Side-chain swaps in a nanobody against a Flavobacteriaceae EF-hand domain-containing protein

The target is an EF-hand domain-containing protein from Flavobacteriaceae: MNNPKAQKLIAKILDELNQVGIIANTLVADLKELRPFAVEEKRPVVAKALRLAYEHIEETFTFDIPIPEEEPIEVSEEDELEEETMEASETESEFDADQSMIYFINLIKDSDNKLNIEEIREYNEALQNYEF

Starting nanobody, numbered sequentially along the chain: QVQLQESGGGSVQPGGSLTLSCAASGYTSNTYLEGWFRQAPGKENEGVAAIKRSNGVTTYADSVKGRFTISRDNAKDTVYLRMNSLKPEDTAIYYCASIVSVTGRRGLKRYWGQGTQVTVSS

Backbone model:
Amino acid sequence: MNNPKAQKLIAKILDELNQVGIIANTLVADLKELRPFAVEEKRPVVAKALRLAYEHIEETFTFDIPIPEEEPIEVSEEDELEEETMEASETESEFDADQSMIYFINLIKDSDNKLNIEEIREYNEALQNYEF
Amino acid sequence: QVQLQESGGGSVQPGGSLTLSCAASGYTSNTYLEGWFRQAPGKENEGVAAIKRSNGVTTYADSVKGRFTISRDNAKDTVYLRMNSLKPEDTAIYYCASIVSVTGRRGLKRYWGQGTQVTVSS
């Protein structure tokens, strides 16, 4: 998003998320304030994402949507690398709603990037299919 | 692994007060968020109040802000909802929830109590 006021609001949101994590009341208000800028900049995917996100946070008081998975590396069954990859995956950390929210906002921050728009669409699908 | 027991529900007149309690047992060290949700007859489940485990920050639904207070006693693993200035529209089953992070899980896990009835009528 390119509007200077939107950039300032995004920076405020990221600063709060990094310092204290999700504060649902404040975050909902800020996302609602941010969404009109996405509409004005003619970014329908971003505008939808912001609405789905604040509706989800209003309902759940958090952001229970995982960071979109990267496409798995295709590994042939002849490769012993699968065993090493499985061992690496066993050390994965817990799901972190605050980090997923930070990742989501960073996608929106750079919404001219086509790869970021694709990941925002993945968030939109996950948000729409979320069952509380 | 986490078990939740609500108490403190009952019937009161408009303007009255109640305090709900939610005692947690089992392993609670990975709790991210604790809160109260309610379901009125014919309505969807809605969030009422929550408290973040890591920093004690509280969140309230607009409909209860200024009237309800969530708090936590860390020594007892118990979450409280103090409800003041109760209105008939606060009539619902109130559910305690514990929302936890689990290693290797993509997403949060929710534990629910069985619910406690709050009725506000003249």

All structures and outcomes described here are computed predictions, not laboratory measurements.

Design 1. G104T replaces a glycine in the nanobody's CDR3 that grazes target S93 and E94. The swap is predicted to be highly damaging, so the starting nanobody remains the template. Threonine only brushes target E92 through F95, while binder R106 loses contact with target P66 and I67, and binder K52 loses its hydrogen bond to the target V20 backbone. The loop may need a conformation that glycine adopts more easily.

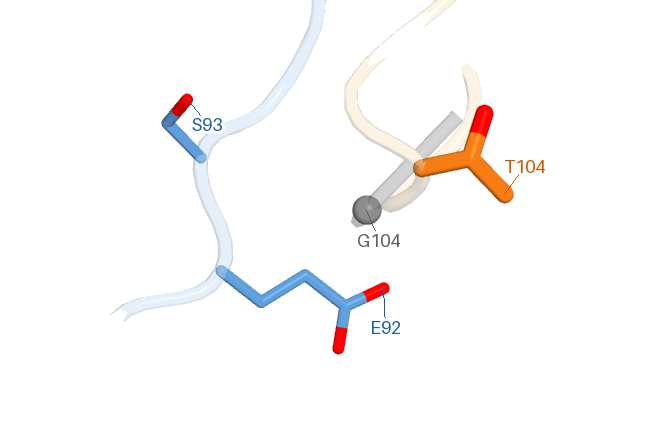
G104T beside target E92 and S93, with the old side chain gray, the new one orange and target residues blue. Throughout, dashed lines are the polar contacts of just the one model drawn; the text goes by what most predictions agree on, which may be fewer bonds.

Design 2. Y32D, R105W and L108F alter a tyrosine hydrogen-bonded to target T62 and D98, an arginine grazing target F95, and a leucine resting against target D64 and F95. The design ranks far worse. No reliable complex emerges, though an aspartate near target D98 could plausibly be repelled.

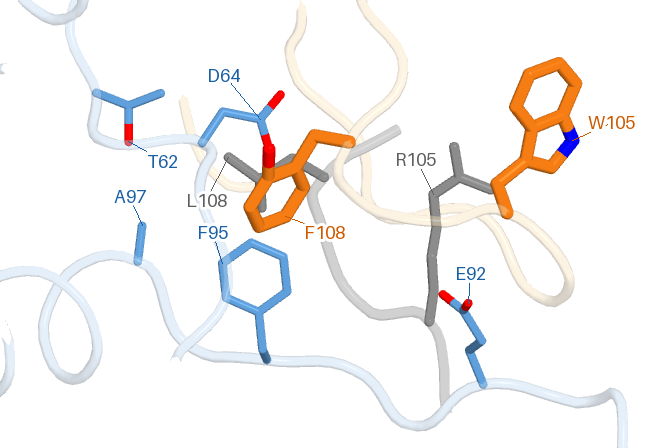
L108F and R105W with target T62, D64 and F95.

Design 3. V102Y and T103N change residues lightly touching target E94, while R110E replaces an arginine that engages target D64, Y130 and F132. The combination is computed to be strongly unfavorable. Its placement is uncertain, but charge reversal would likely turn the salt bridge with target D64 into a repulsion.

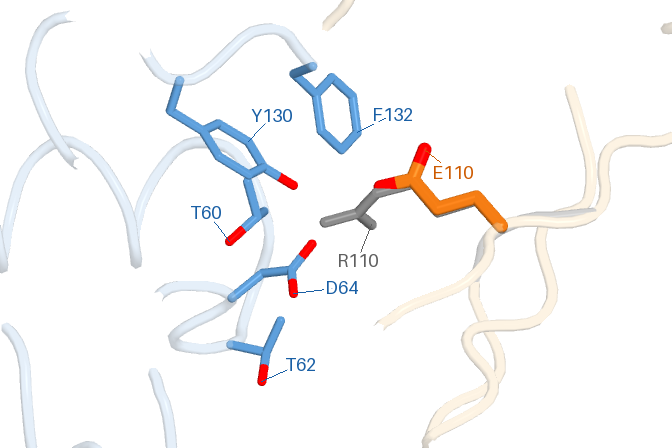
R110E with target D64, Y130 and F132.

Design 4. R105K and G107T alter residues skimming target F95, and R110G removes the side chain reaching target D64, Y130 and F132. Together they are predicted to diminish binding sharply. No dependable structure results; losing the arginine's contacts and restricting the backbone at binder position 107 are both possible causes.

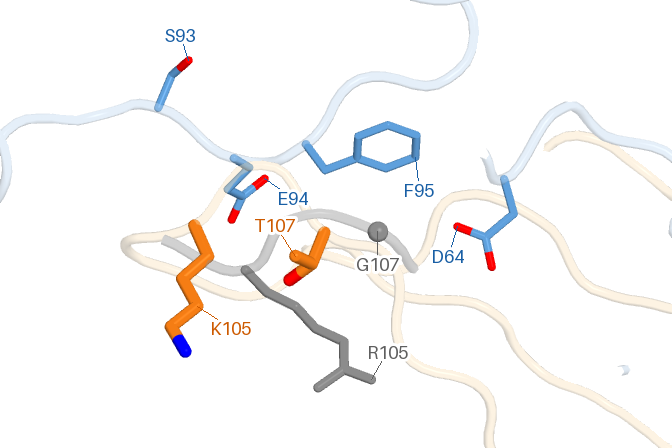
G107T and R105K with target D64, E94 and F95.

Design 5. N30G removes a CDR1 side chain that only just reaches target E94. The swap is predicted to be tolerated, ranking about level with the template, and is not carried forward. Glycine makes no persistent contact, suggesting that the asparagine contributes little here.

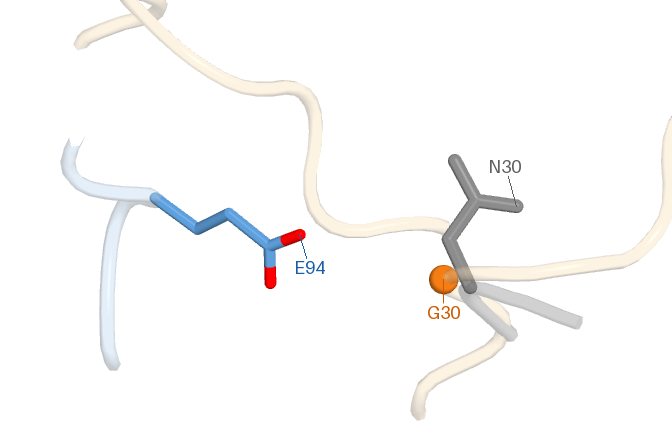
N30G with target E94.

Design 6. T59G removes a CDR2 side chain lying against target A24, N25 and F61, while S101G and T103P change residues that respectively press on and graze target E94. The design ranks better and becomes the template. Binder P103 now packs against target E94, and both glycines make only faint contact. Binder L33 gains target T62, although binder F37 and K52 lose target F61 and V20, respectively. Proline may steady CDR3, but its contribution cannot be separated here.

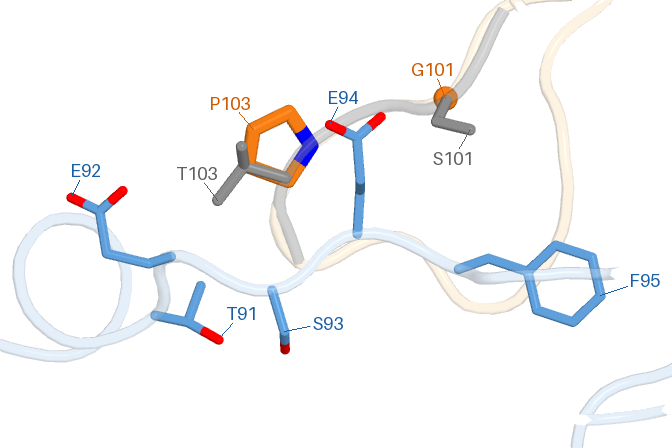
T103P and S101G with target S93, E94 and F95.

Design 7. V102S, G104H and L108F replace a valine near target E94 and F95, a glycine sharing a backbone hydrogen bond with target S93, and the leucine on target D64 and F95. The set is predicted to be severely damaging. The binding geometry is unresolved; larger side chains at binder positions 104 and 108 may crowd the loop.

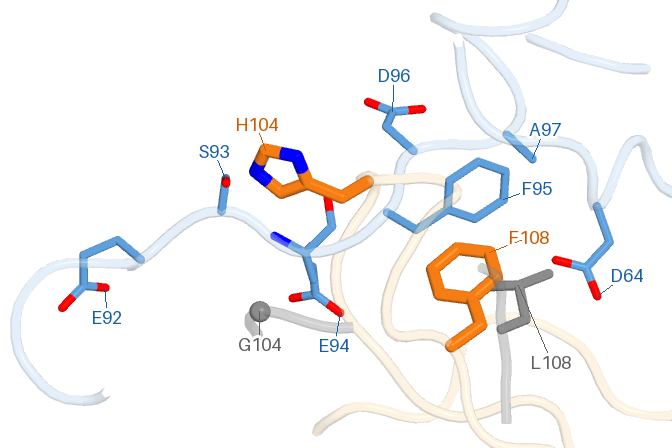
L108F and G104H with target D64, S93 and F95.

Design 8. T58I and G59Y enlarge residues brushing target N25, and R110N shortens the side chain contacting target Y130 and F132. This design ranks much worse. It has no trustworthy pose, but asparagine probably lacks the arginine's reach, and tyrosine may not fit beside target F61.

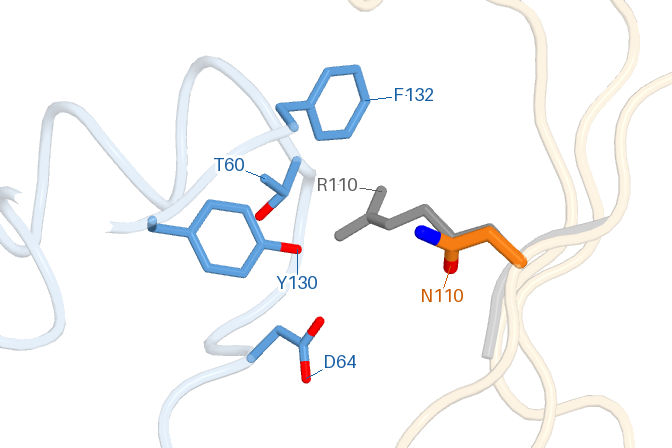
R110N with target D64, Y130 and F132.

Design 9. P103G removes the proline ring lying against target E94. This single swap is predicted to diminish binding greatly. The nanobody no longer settles into a clear position, consistent with proline supplying both packing and a backbone restraint that glycine lacks.

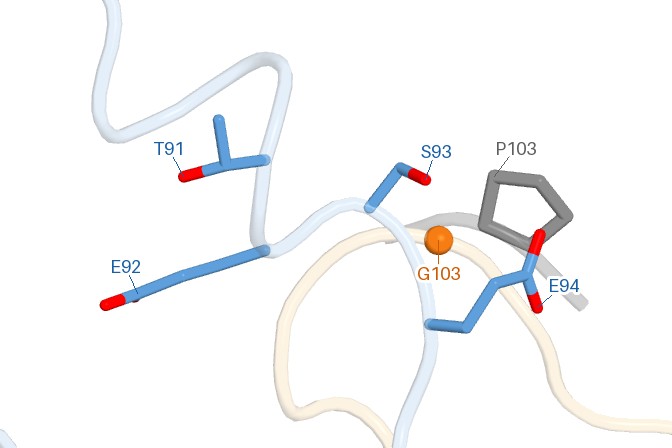
P103G with target T91 through E94.

Design 10. L33I, G104R and R106Y change a leucine on target F61 and T62, the glycine bonded to target S93, and an arginine contacting target P66, I67 and E69. The result is computed to be very unfavorable. No credible arrangement is found. Tyrosine cannot keep the salt bridge to target E69, which may compound the loss of the glycine.

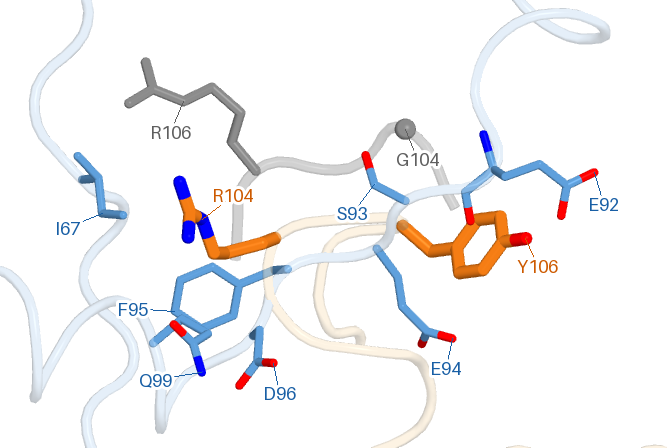
R106Y and G104R with target I67, S93 and F95.

Design 11. G59T restores the original threonine where glycine lightly touches target N25 and F61. The design ranks far worse than the template. It yields no reliable complex, and the contacts offer no explanation, since threonine fits here in the starting nanobody.

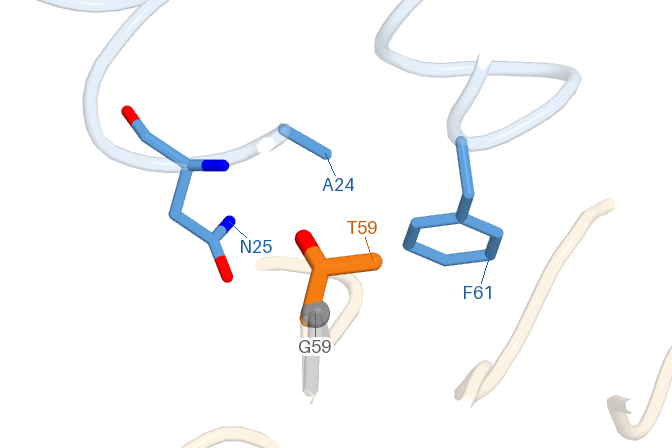
G59T with target A24, N25 and F61.

Design 12. K52Y replaces a lysine that salt-bridges target D98 and hydrogen-bonds to the target I22 backbone. Alongside it, G59T and V102L alter light contacts with target N25 and F61, and with target E94 and F95, respectively. The trio is predicted to boost binding and gives the new template. Binder Y52 lies against target I23 and hydrogen-bonds to the backbones of target A24 and F61. Binder T59 packs against those two residues and hydrogen-bonds to target N25, while binder L102 stays peripheral. Binder F37, I99 and L108 gain packing with target F61, F132 and T62, respectively, as binder L33 leaves T62. Because G59T alone is damaging, threonine's value seems to depend on its surroundings, plausibly the neighboring tyrosine.

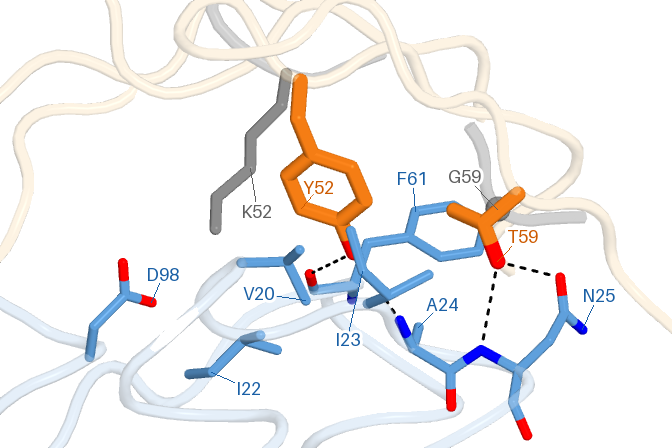
K52Y and G59T with target I23, A24, N25, F61 and D98.

Design 13. Y32A, L102P and L108T replace the tyrosine on target T62 and D98, a leucine skimming target S93 through F95, and the leucine on target T62, D64 and F95. They are predicted to be highly damaging. The pose is indeterminate; smaller side chains probably give up packing around target T62, and a second proline may distort CDR3.

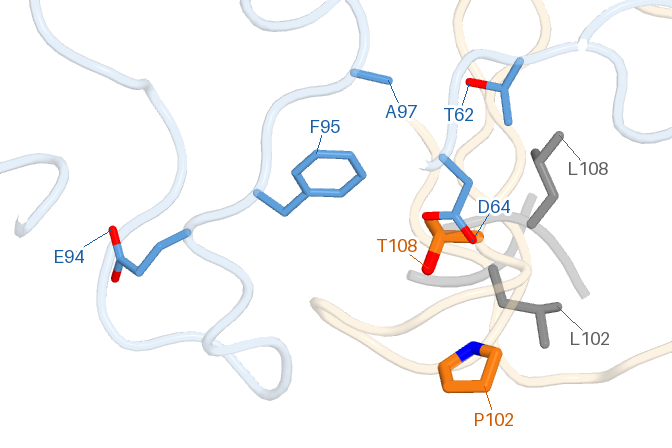
L108T and L102P with target T62, D64, E94 and F95.

Design 14. Y52R, L102F and R110K change the tyrosine contacting target I23, A24 and F61, the leucine near target E94, and the arginine on target D64, Y130 and F132. The design ranks much worse. Binder R52 salt-bridges target D98, binder F102 makes no lasting contact, and binder K110 keeps target D64 and F132 but loses Y130. Binder T59 also loses its hydrogen bonds to target N25. The added charge pair apparently cannot offset these losses.

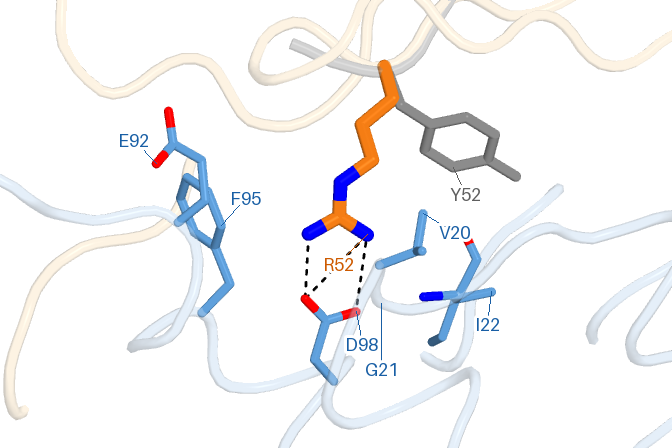
Y52R with target V20, I22 and D98.

Design 15. N30R, Y32K and G104R replace an asparagine hydrogen-bonded to target E94, the tyrosine on target T62 and D98, and the glycine grazing target E92 and S93. The set is computed to be strongly unfavorable. Salt bridges form with target E94, D96, D98 and D79, but the nanobody shifts and loses bonds to target V20, D64 and E69. The new positive charges may draw it away from a better fit.

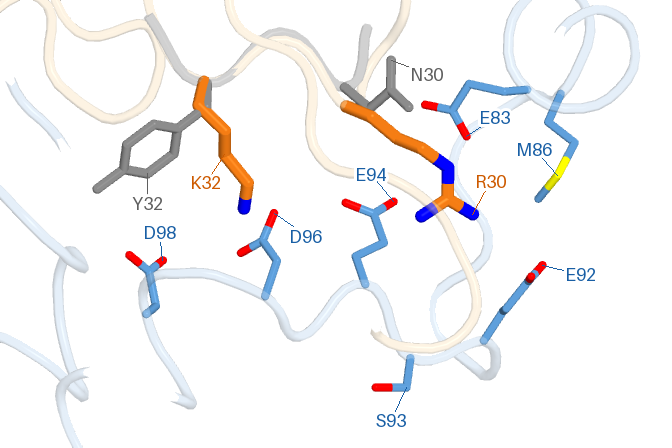
Y32K and N30R with target E94, D96 and D98.

Design 16. Y52K, P103A and R105L replace the tyrosine on target I23, A24 and F61, the proline on target E94, and the arginine brushing target F95. They are predicted to diminish binding markedly. Lysine bonds to target V20 and D98, alanine and leucine make only glancing contact, and binder T59 loses its hydrogen bonds to target N25. This again suggests that binder Y52 supports T59, although removing the proline may also matter.

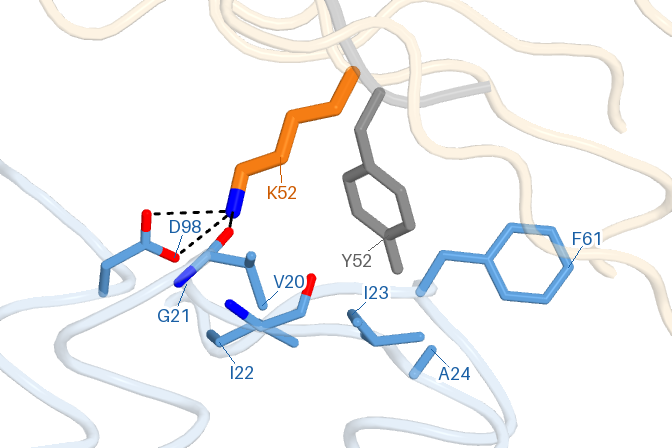
Y52K with target V20, I23, A24, F61 and D98.

Design 17. G101S restores serine where glycine scarcely reaches target E94. The swap is predicted to be advantageous and joins the template. Serine hydrogen-bonds to the backbone of target F95, which probably helps secure CDR3 against this target loop.

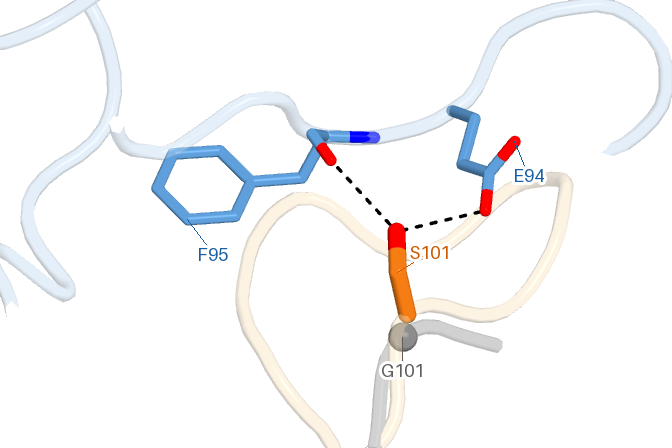
G101S with target E94 and F95.

Design 18. N30K and L102T alter residues grazing target E94, while T59I replaces the threonine that rests on target A24 and F61 and hydrogen-bonds to target N25. The design ranks worse and is not retained. Binder K30 salt-bridges target E94, which binder T102 only brushes, and binder I59 packs against target N25 and F61. Isoleucine has no hydroxyl, so the missing hydrogen bonds are a likely cost.

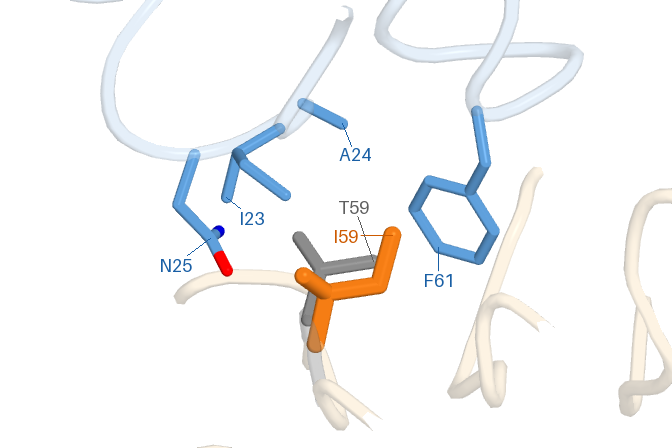
T59I with target A24, N25 and F61.

Design 17 is the best overall and ranks far better than the starting nanobody, with a confidently predicted interface. Binder positions 59 and 101 have returned to their original residues, leaving K52Y, V102L and T103P as the net swaps.

Final nanobody: QVQLQESGGGSVQPGGSLTLSCAASGYTSNTYLEGWFRQAPGKENEGVAAIYRSNGVTTYADSVKGRFTISRDNAKDTVYLRMNSLKPEDTAIYYCASIVSLPGRRGLKRYWGQGTQVTVSS

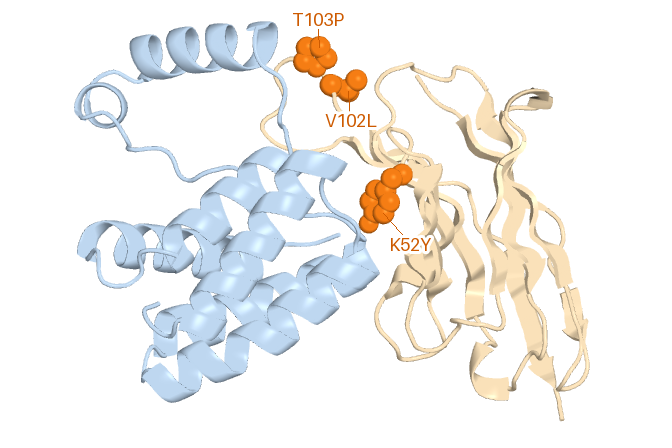
The final complex, with the target pale blue, the binder pale orange and side chains that differ from the start as orange spheres.

The predictions favor a binder that surrounds target F61 with the nonpolar surfaces of L33, F37 and A50, and covers target F132 with F37, I99, R110 and W112. In CDR2, they favor Y52 together with T59, which combine packing with hydrogen bonds around target I23 through N25. Binder Y32 and L108 provide aromatic and aliphatic packing at target T62, while the long arginines at binder positions 106 and 110 reach target E69 and Y130. Along target S93 through F95, the preferred CDR3 has a small hydroxyl at 101, proline at 103 and glycine at 104.

The predictions argue against replacing binder G104 or R110, exchanging binder P103 for glycine, or trading the tyrosines at 32 and 52 for positive charges simply because the target is acidic. Most of these positions change only alongside others, so the clearest individual evidence is for binder S101, P103 and G104.